The target is the binding subunit of a subtilase family AB5 toxin from Escherichia. Its site is mainly a helical surface of aromatic, aliphatic and threonine side chains, offered here to the β-sheet of an 81-residue minibinder.

Target sequence: MKVWSALFLFMLVFTSPAKAEWTGDKTEGMYSEVMINKIHTGQFNSSPYFCLEAEQSEDKTIKACLLRNDSKWHPSFDTLYLQTMYFYTTGERIRLYYEPNVWSNEDFKKSLTSNALVGYSTCKEEACFGPRREKDK

Starting binder: GSFSFLEVKFPKIDREKVIEALRQFARSRNAEMRIAREDKEDGTVVLSFFDKDTGRLVAVARIFPAEDPNESILKFLVFHQ

This is the structural model for those sequences.
């Protein structure tokens, strides 16, 4: 066996398949058929954040925020911010995914929310594309 | 950032003037801009702005009634490359 063929086989042995799973998986919830009515942006600990408030019905609202530096979803910060502004602009009803109890600072929670924004699904005629979560509203 | 956003309230009588201003603004940036308009039964107008060459959505606007029946709201989002 040539030396570089052995190195190739050696590298294959040390590369394990990555486990594929949703980030947050069993802690996430969702609200279906919500409309984003309010946006807030700011900085916390010198890091950008945005928040939204969405309404399913007059008495059913959800708030969620994403901090650029303080969430396991931070790699999607710019994408989620643009998606948030898009749905805020169009006014269309969508599904919102969130994780509760992520933001722990008491002043932040009290003023805004402890929910982290996780993602969105589009909806057509009350059918939304995407996985369901146990915390369904 | 990767976008610009504008939200304004304006007199309902000015709706078509505002729509024309949005068209002129979009075409001043790209003369070949394709603009799709959807008028909804609730008085909402949605404008979608496409780059004719690439087909990409580059802006979206919604004009809809405010609580005051004499006013409308514009939300306008422009994507930057």

The target's helix presents Tyr81, Leu82, Met85, Tyr86, Tyr88, Thr89 and Thr90, with Gly91 and Glu92 in the following loop and Ile36 and Asn37 on a nearby strand. Binding was never measured: every structure and outcome here is a computed prediction. Each round mutates the current lead, initially the starting binder, and mutations carry forward only if the variant replaces it.

## Round 1: Phe3 and Leu57

Binder phenylalanine 3 changes to methionine and leucine 57 to isoleucine. Phe3, on strand 1, rests against target Tyr81, Leu82 and Met85, while Leu57, in a loop, grazes Tyr86. When you put both into the binder, predicted affinity falls. The new residues keep the same partners, but binder Phe79 loses target Tyr86, suggesting a subtle shift in packing.

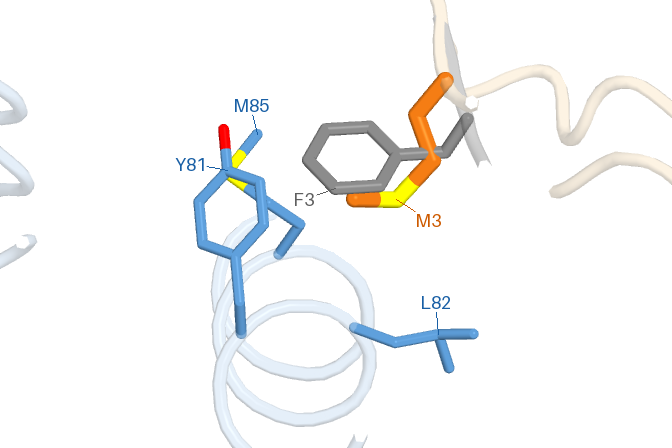
Phenylalanine 3 to methionine beside target Tyr81, Leu82 and Met85, with the old side chain gray, the new orange and target residues blue. Throughout, dashed lines are the polar contacts of just the one model drawn; the text counts only contacts that most of the models share.

## Round 2: Phe5 and Phe79

Binder phenylalanine 5, which touches target Met85 and Tyr88, becomes tyrosine, and phenylalanine 79, which touches Leu82 and Tyr86, becomes glutamine. All told, the variant is predicted to bind far more weakly. No reliable complex emerges, perhaps because both mutations bring polar groups onto a greasy surface.

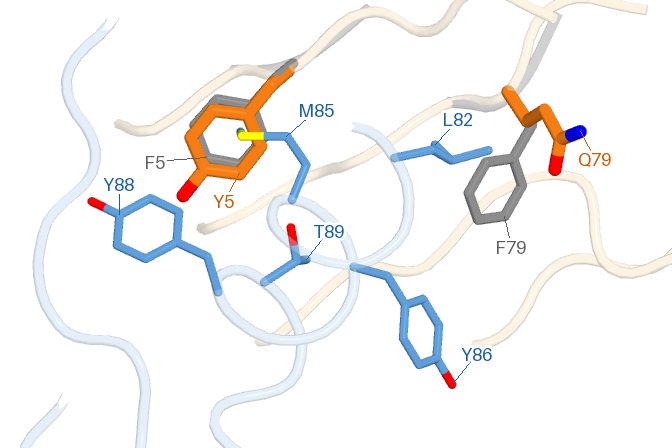
Phenylalanine 5 to tyrosine and phenylalanine 79 to glutamine, overlaid on the lead's pose near target Leu82, Met85, Tyr86 and Tyr88.

## Round 3: Arg62 and Phe76

Binder arginine 62 changes to methionine and phenylalanine 76 to glutamine. Arg62, on strand 4, hydrogen-bonds to the backbone of target Tyr88, Thr89 and Thr90 and lies against both threonines; Phe76 only brushes Thr89. As a result of the pair, computed affinity drops sharply. The binder's placement becomes uncertain. Methionine cannot donate arginine's hydrogen bonds, though either mutation could be responsible.

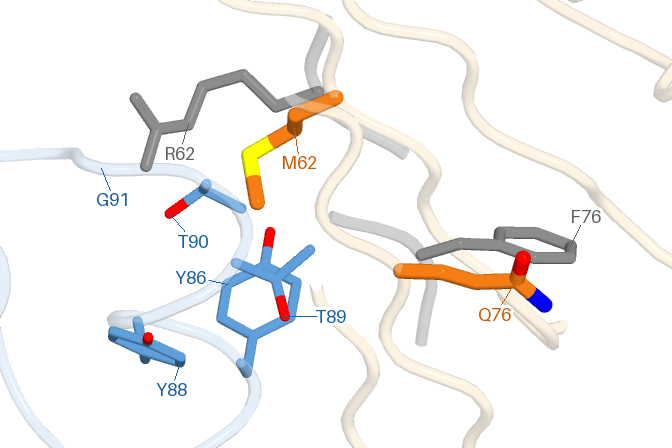
Arginine 62 to methionine and phenylalanine 76 to glutamine, overlaid on the lead's pose near target Tyr88, Thr89 and Thr90.

## Round 4: Phe3 and Leu77

Binder phenylalanine 3 becomes arginine and leucine 77 becomes tyrosine. Phe3 covers target Tyr81, Leu82 and Met85; Leu77, on strand 5, meets Met85, Tyr86 and Thr89. Bearing these substitutions, the binder is expected to bind much less strongly. It finds no dependable pose, plausibly because a charge lands on the hydrophobic patch or a ring crowds the center.

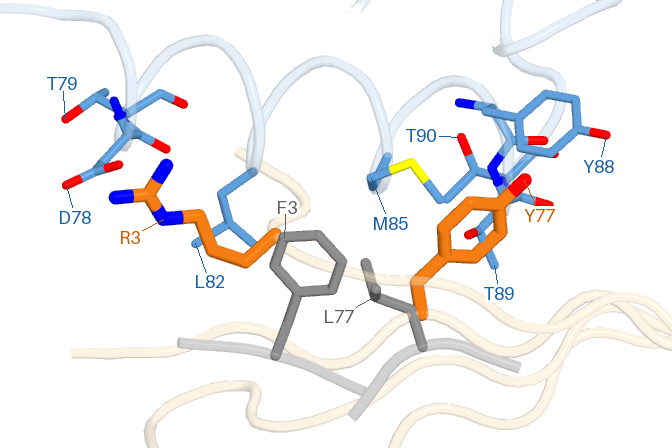
Phenylalanine 3 to arginine and leucine 77 to tyrosine, overlaid on the lead's pose near target Leu82, Met85 and Thr89.

## Round 5: Phe3 and Phe5

Binder phenylalanine 3 changes to tyrosine and phenylalanine 5 to valine. Together the original rings span target Tyr81, Leu82, Met85 and Tyr88. Introduce both mutations and what you get is a steep decline in predicted binding. The docking is unresolved. Valine may be too short, or tyrosine's hydroxyl awkward to bury.

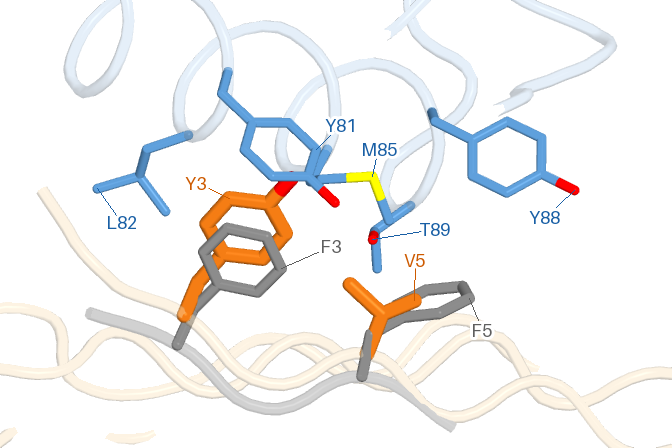
Phenylalanine 3 to tyrosine and phenylalanine 5 to valine, overlaid on the lead's pose near target Tyr81, Leu82, Met85 and Tyr88.

## Round 6: Phe5

Binder phenylalanine 5, lying against target Met85 and Tyr88, becomes leucine. When you put this mutation in alone, modelled affinity falls. Leu5 keeps Tyr88 but misses Met85, and binder Phe79 loses target Tyr86. Hydrophobicity alone seems insufficient, with the ring's reach also counting.

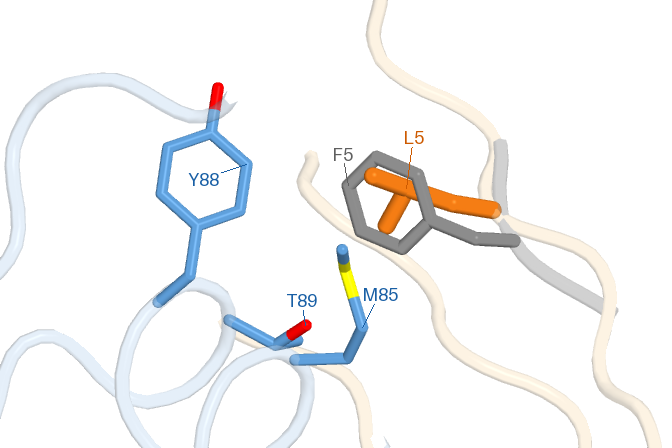
Phenylalanine 5 to leucine beside target Met85, Tyr88 and Thr89.

## Round 7: Phe76 and Leu77

Binder phenylalanine 76, which skims target Thr89, changes to leucine, and leucine 77, which sits on Met85, Tyr86 and Thr89, to glutamine. All told, this variant is expected to bind far more weakly. No convincing pose remains. An amide probably suits the nonpolar center poorly, although the lost ring may contribute.

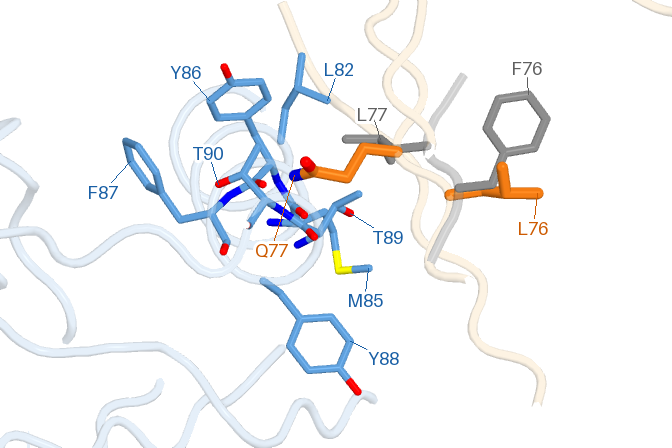
Phenylalanine 76 to leucine and leucine 77 to glutamine, overlaid on the lead's pose near target Met85, Tyr86 and Thr89.

## Round 8: Val60 and Arg62

Binder valine 60 becomes methionine and arginine 62 becomes glutamine. Val60 nestles against target Tyr86 and Thr89, and Arg62 bonds to the backbone at the helix's end. As a result of these mutations, predicted affinity decreases greatly. The complex is poorly defined; glutamine may fall short of the backbone, or methionine may overfill valine's space.

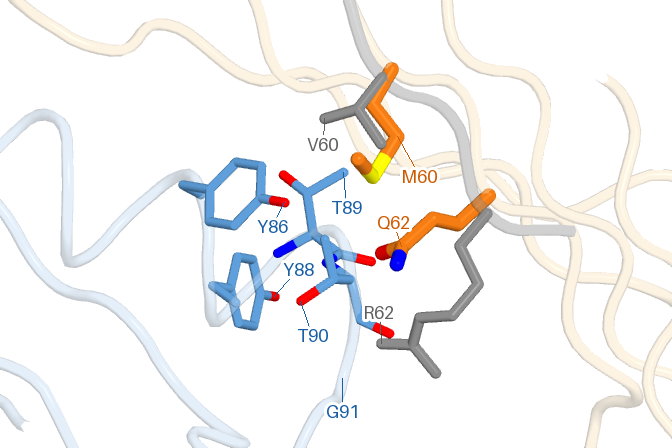
Valine 60 to methionine and arginine 62 to glutamine, overlaid on the lead's pose near target Tyr86, Tyr88, Thr89 and Thr90.

## Round 9: Arg62

Binder arginine 62, hydrogen-bonded to the backbone of target Tyr88, Thr89 and Thr90, changes to isoleucine. Bearing only this substitution, the binder is predicted to bind much less strongly. It has no trustworthy pose. A helix's last turn exposes carbonyl oxygens, and arginine likely caps them as a hydrocarbon side chain cannot.

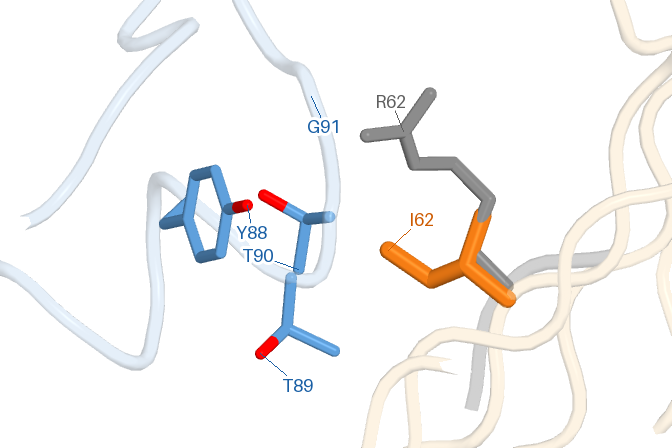
Arginine 62 to isoleucine, overlaid on the lead's pose near target Tyr88, Thr89, Thr90 and Gly91.

## Round 10: Phe3 and Arg62

Binder phenylalanine 3, on target Tyr81, Leu82 and Met85, becomes leucine, and arginine 62, at the helix's end, becomes histidine. Introduce the two and you get a large decline in computed binding. The arrangement is again uncertain. Histidine can donate a hydrogen bond but probably lacks the reach, and leucine's share cannot be separated.

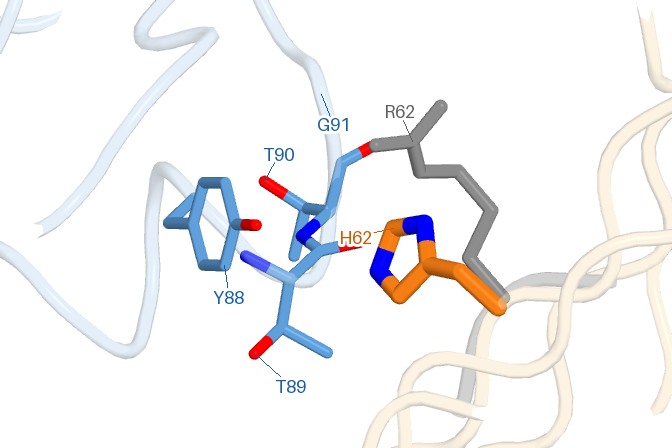
Arginine 62 to histidine, overlaid on the lead's pose near target Tyr88, Thr89, Thr90 and Gly91.

## Round 11: Lys75

Binder lysine 75, on strand 5 against target Tyr88 and Thr89, changes to arginine. When you put this into the binder, predicted affinity rises, and the variant becomes the current lead. Arg75 retains the packing and adds hydrogen bonds to the side chain and backbone of Tyr88. Its broad guanidinium group apparently bridges acceptors that lysine's amine does not.

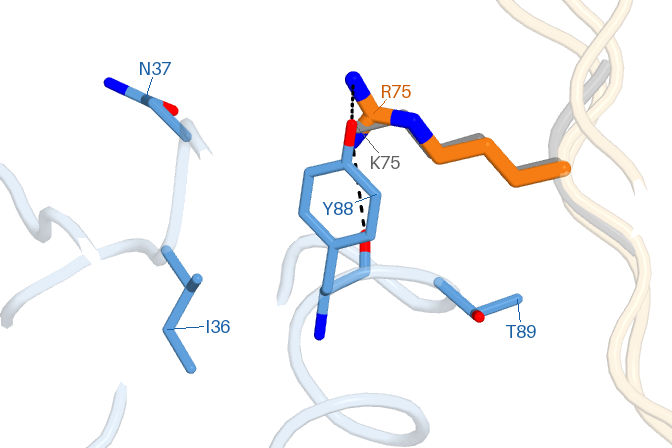
Lysine 75 to arginine beside target Ile36, Asn37, Tyr88 and Thr89.

## Round 12: Leu57 and Arg62

Binder leucine 57, just touching target Tyr86, becomes isoleucine, and arginine 62, bonded to the target backbone, becomes lysine. All told, the variant is modelled to bind far more weakly. Ile57 still grazes Tyr86, and Lys62 lies against Thr89 and Thr90 but without the backbone hydrogen bonds. Positive charge alone appears inadequate, though isoleucine may share the blame.

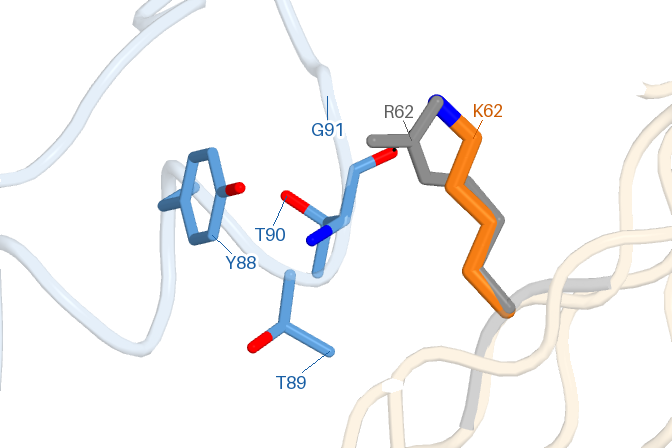
Arginine 62 to lysine beside target Tyr88, Thr89, Thr90 and Gly91.

## Round 13: Phe76

Binder phenylalanine 76, in marginal contact with target Thr89, changes to lysine. As a result, expected affinity decreases steeply. No credible pose is found, which so slight a contact does not explain. Strand side chains alternate faces, so Phe76 probably points inward and supports the fold beneath binder Arg75 and Leu77.

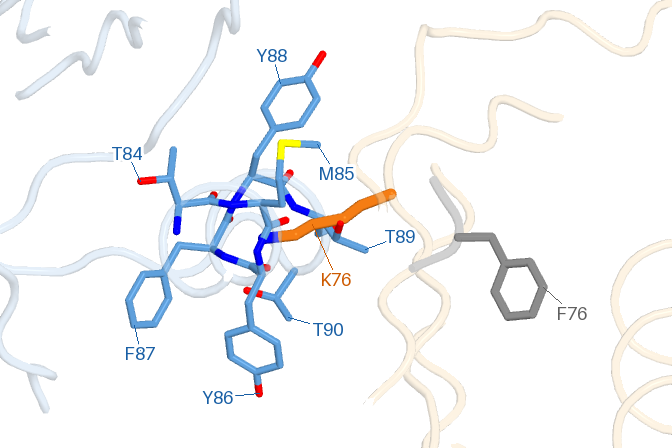
Phenylalanine 76 to lysine, overlaid on the lead's pose near target Met85, Tyr88 and Thr89.

## Round 14: Arg75

Binder arginine 75, which hydrogen-bonds to target Tyr88 and rests on it and Thr89, becomes histidine. Bearing this substitution, the binder is predicted to bind much less strongly. Its position cannot be settled. Short and mostly neutral, histidine presumably matches neither lysine's reach nor arginine's bonding.

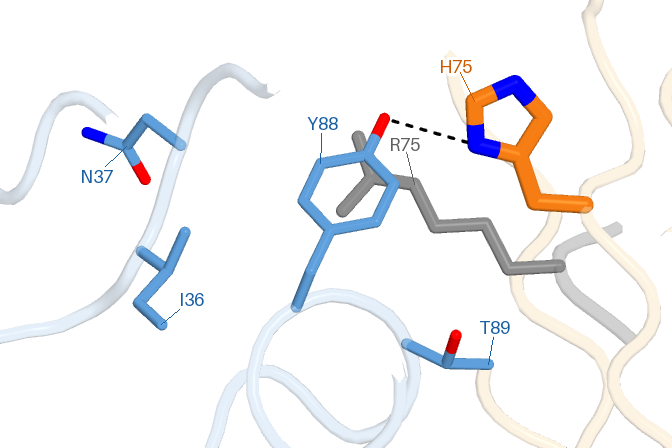
Arginine 75 to histidine near target Ile36, Asn37, Tyr88 and Thr89.

## Round 15: Gly1 and Asp51

Binder glycine 1 changes to methionine and aspartate 51, on strand 3, to serine. Neither has a consistent target contact. Introduce both and what you get is an improvement in predicted binding, making this the current lead. Met1 reaches target Leu82, while Ser51 makes no lasting contact. Methionine plausibly extends the hydrophobic patch, but neither mutation is tested alone.

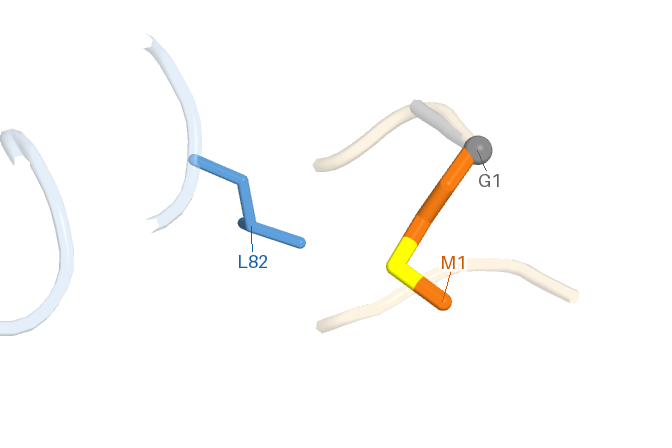
Glycine 1 to methionine beside target Leu82.

## Round 16: Leu47 and Leu57

Binder leucine 47 becomes tyrosine and leucine 57 becomes proline. Leu47, on strand 3, has no stable target contact; Leu57 by now leans on target Tyr86. When you put both in, computed affinity rises, and the variant takes over as the current lead. Neither new residue steadily touches the target. Instead, binder Arg37 gains a hydrogen bond to the backbone of target Thr90, while Arg62 loses a contact with Gly91. The benefit may be indirect, through a small adjustment of the fold.

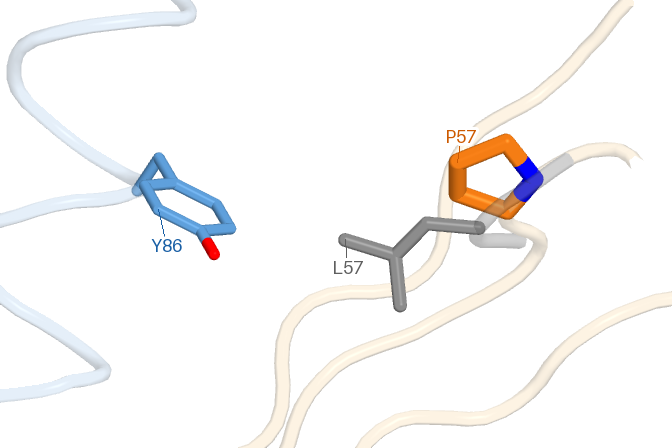
Leucine 57 to proline beside target Tyr86.

## Round 17: Ala61 and Arg62

Binder alanine 61, which scarcely reaches target Thr89, changes to glutamate, and arginine 62, bonded to the helix's end, to lysine. All told, the variant is predicted to bind far more weakly. It lacks a reliable pose. Lysine may again forfeit the backbone bonds, and glutamate may bury a charge inside the binder.

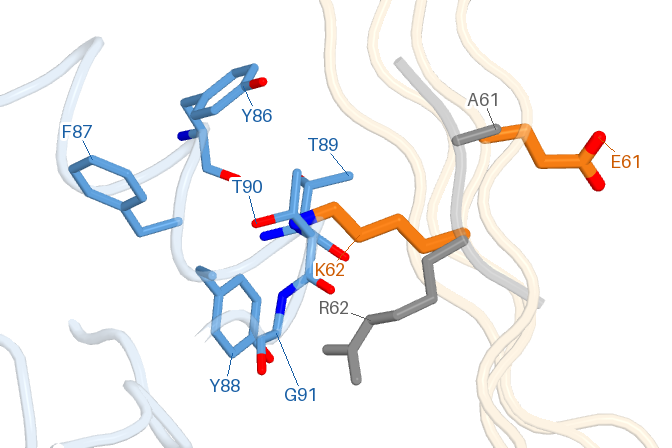
Alanine 61 to glutamate and arginine 62 to lysine, overlaid on the lead's pose near target Tyr88, Thr89 and Thr90.

## What the target wants

The best design is the lead from round 16, carrying Met1, Tyr47, Ser51, Pro57 and Arg75. Its interface is confidently modelled, and its predicted binding far exceeds the starting binder's.

Final binder: MSFSFLEVKFPKIDREKVIEALRQFARSRNAEMRIAREDKEDGTVVYSFFSKDTGRPVAVARIFPAEDPNESILRFLVFHQ

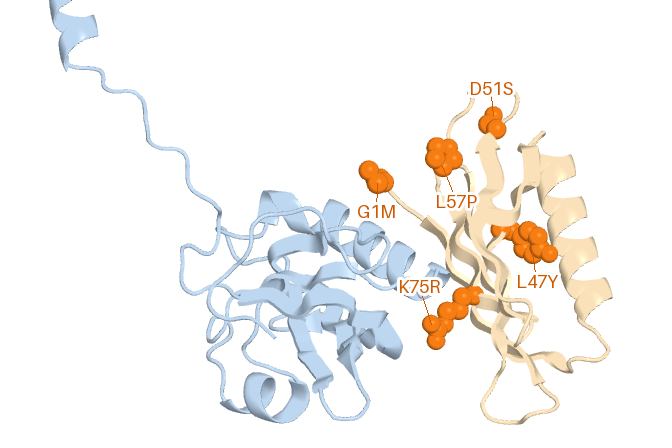
The final complex, with the target pale blue, the binder pale orange and side chains that differ from the start as orange spheres.

The predictions favor a hydrophobic face along the target's helix: binder Phe3 and Phe5 over Tyr81, Leu82, Met85 and Tyr88; Val60 and Leu77 around Tyr86 and Thr89; and Phe79 and Met1 at Leu82. At the helix's end they favor long hydrogen-bond donors, with binder Arg62 and Arg37 engaging the backbone and Arg75 joining Glu7 at target Tyr88.

They disfavor replacing Arg62, even with lysine, shrinking Phe5, putting histidine at 75 or placing a charge at the probably buried position 76. Polar residues on the hydrophobic face also fare poorly, though that evidence comes only from paired mutations.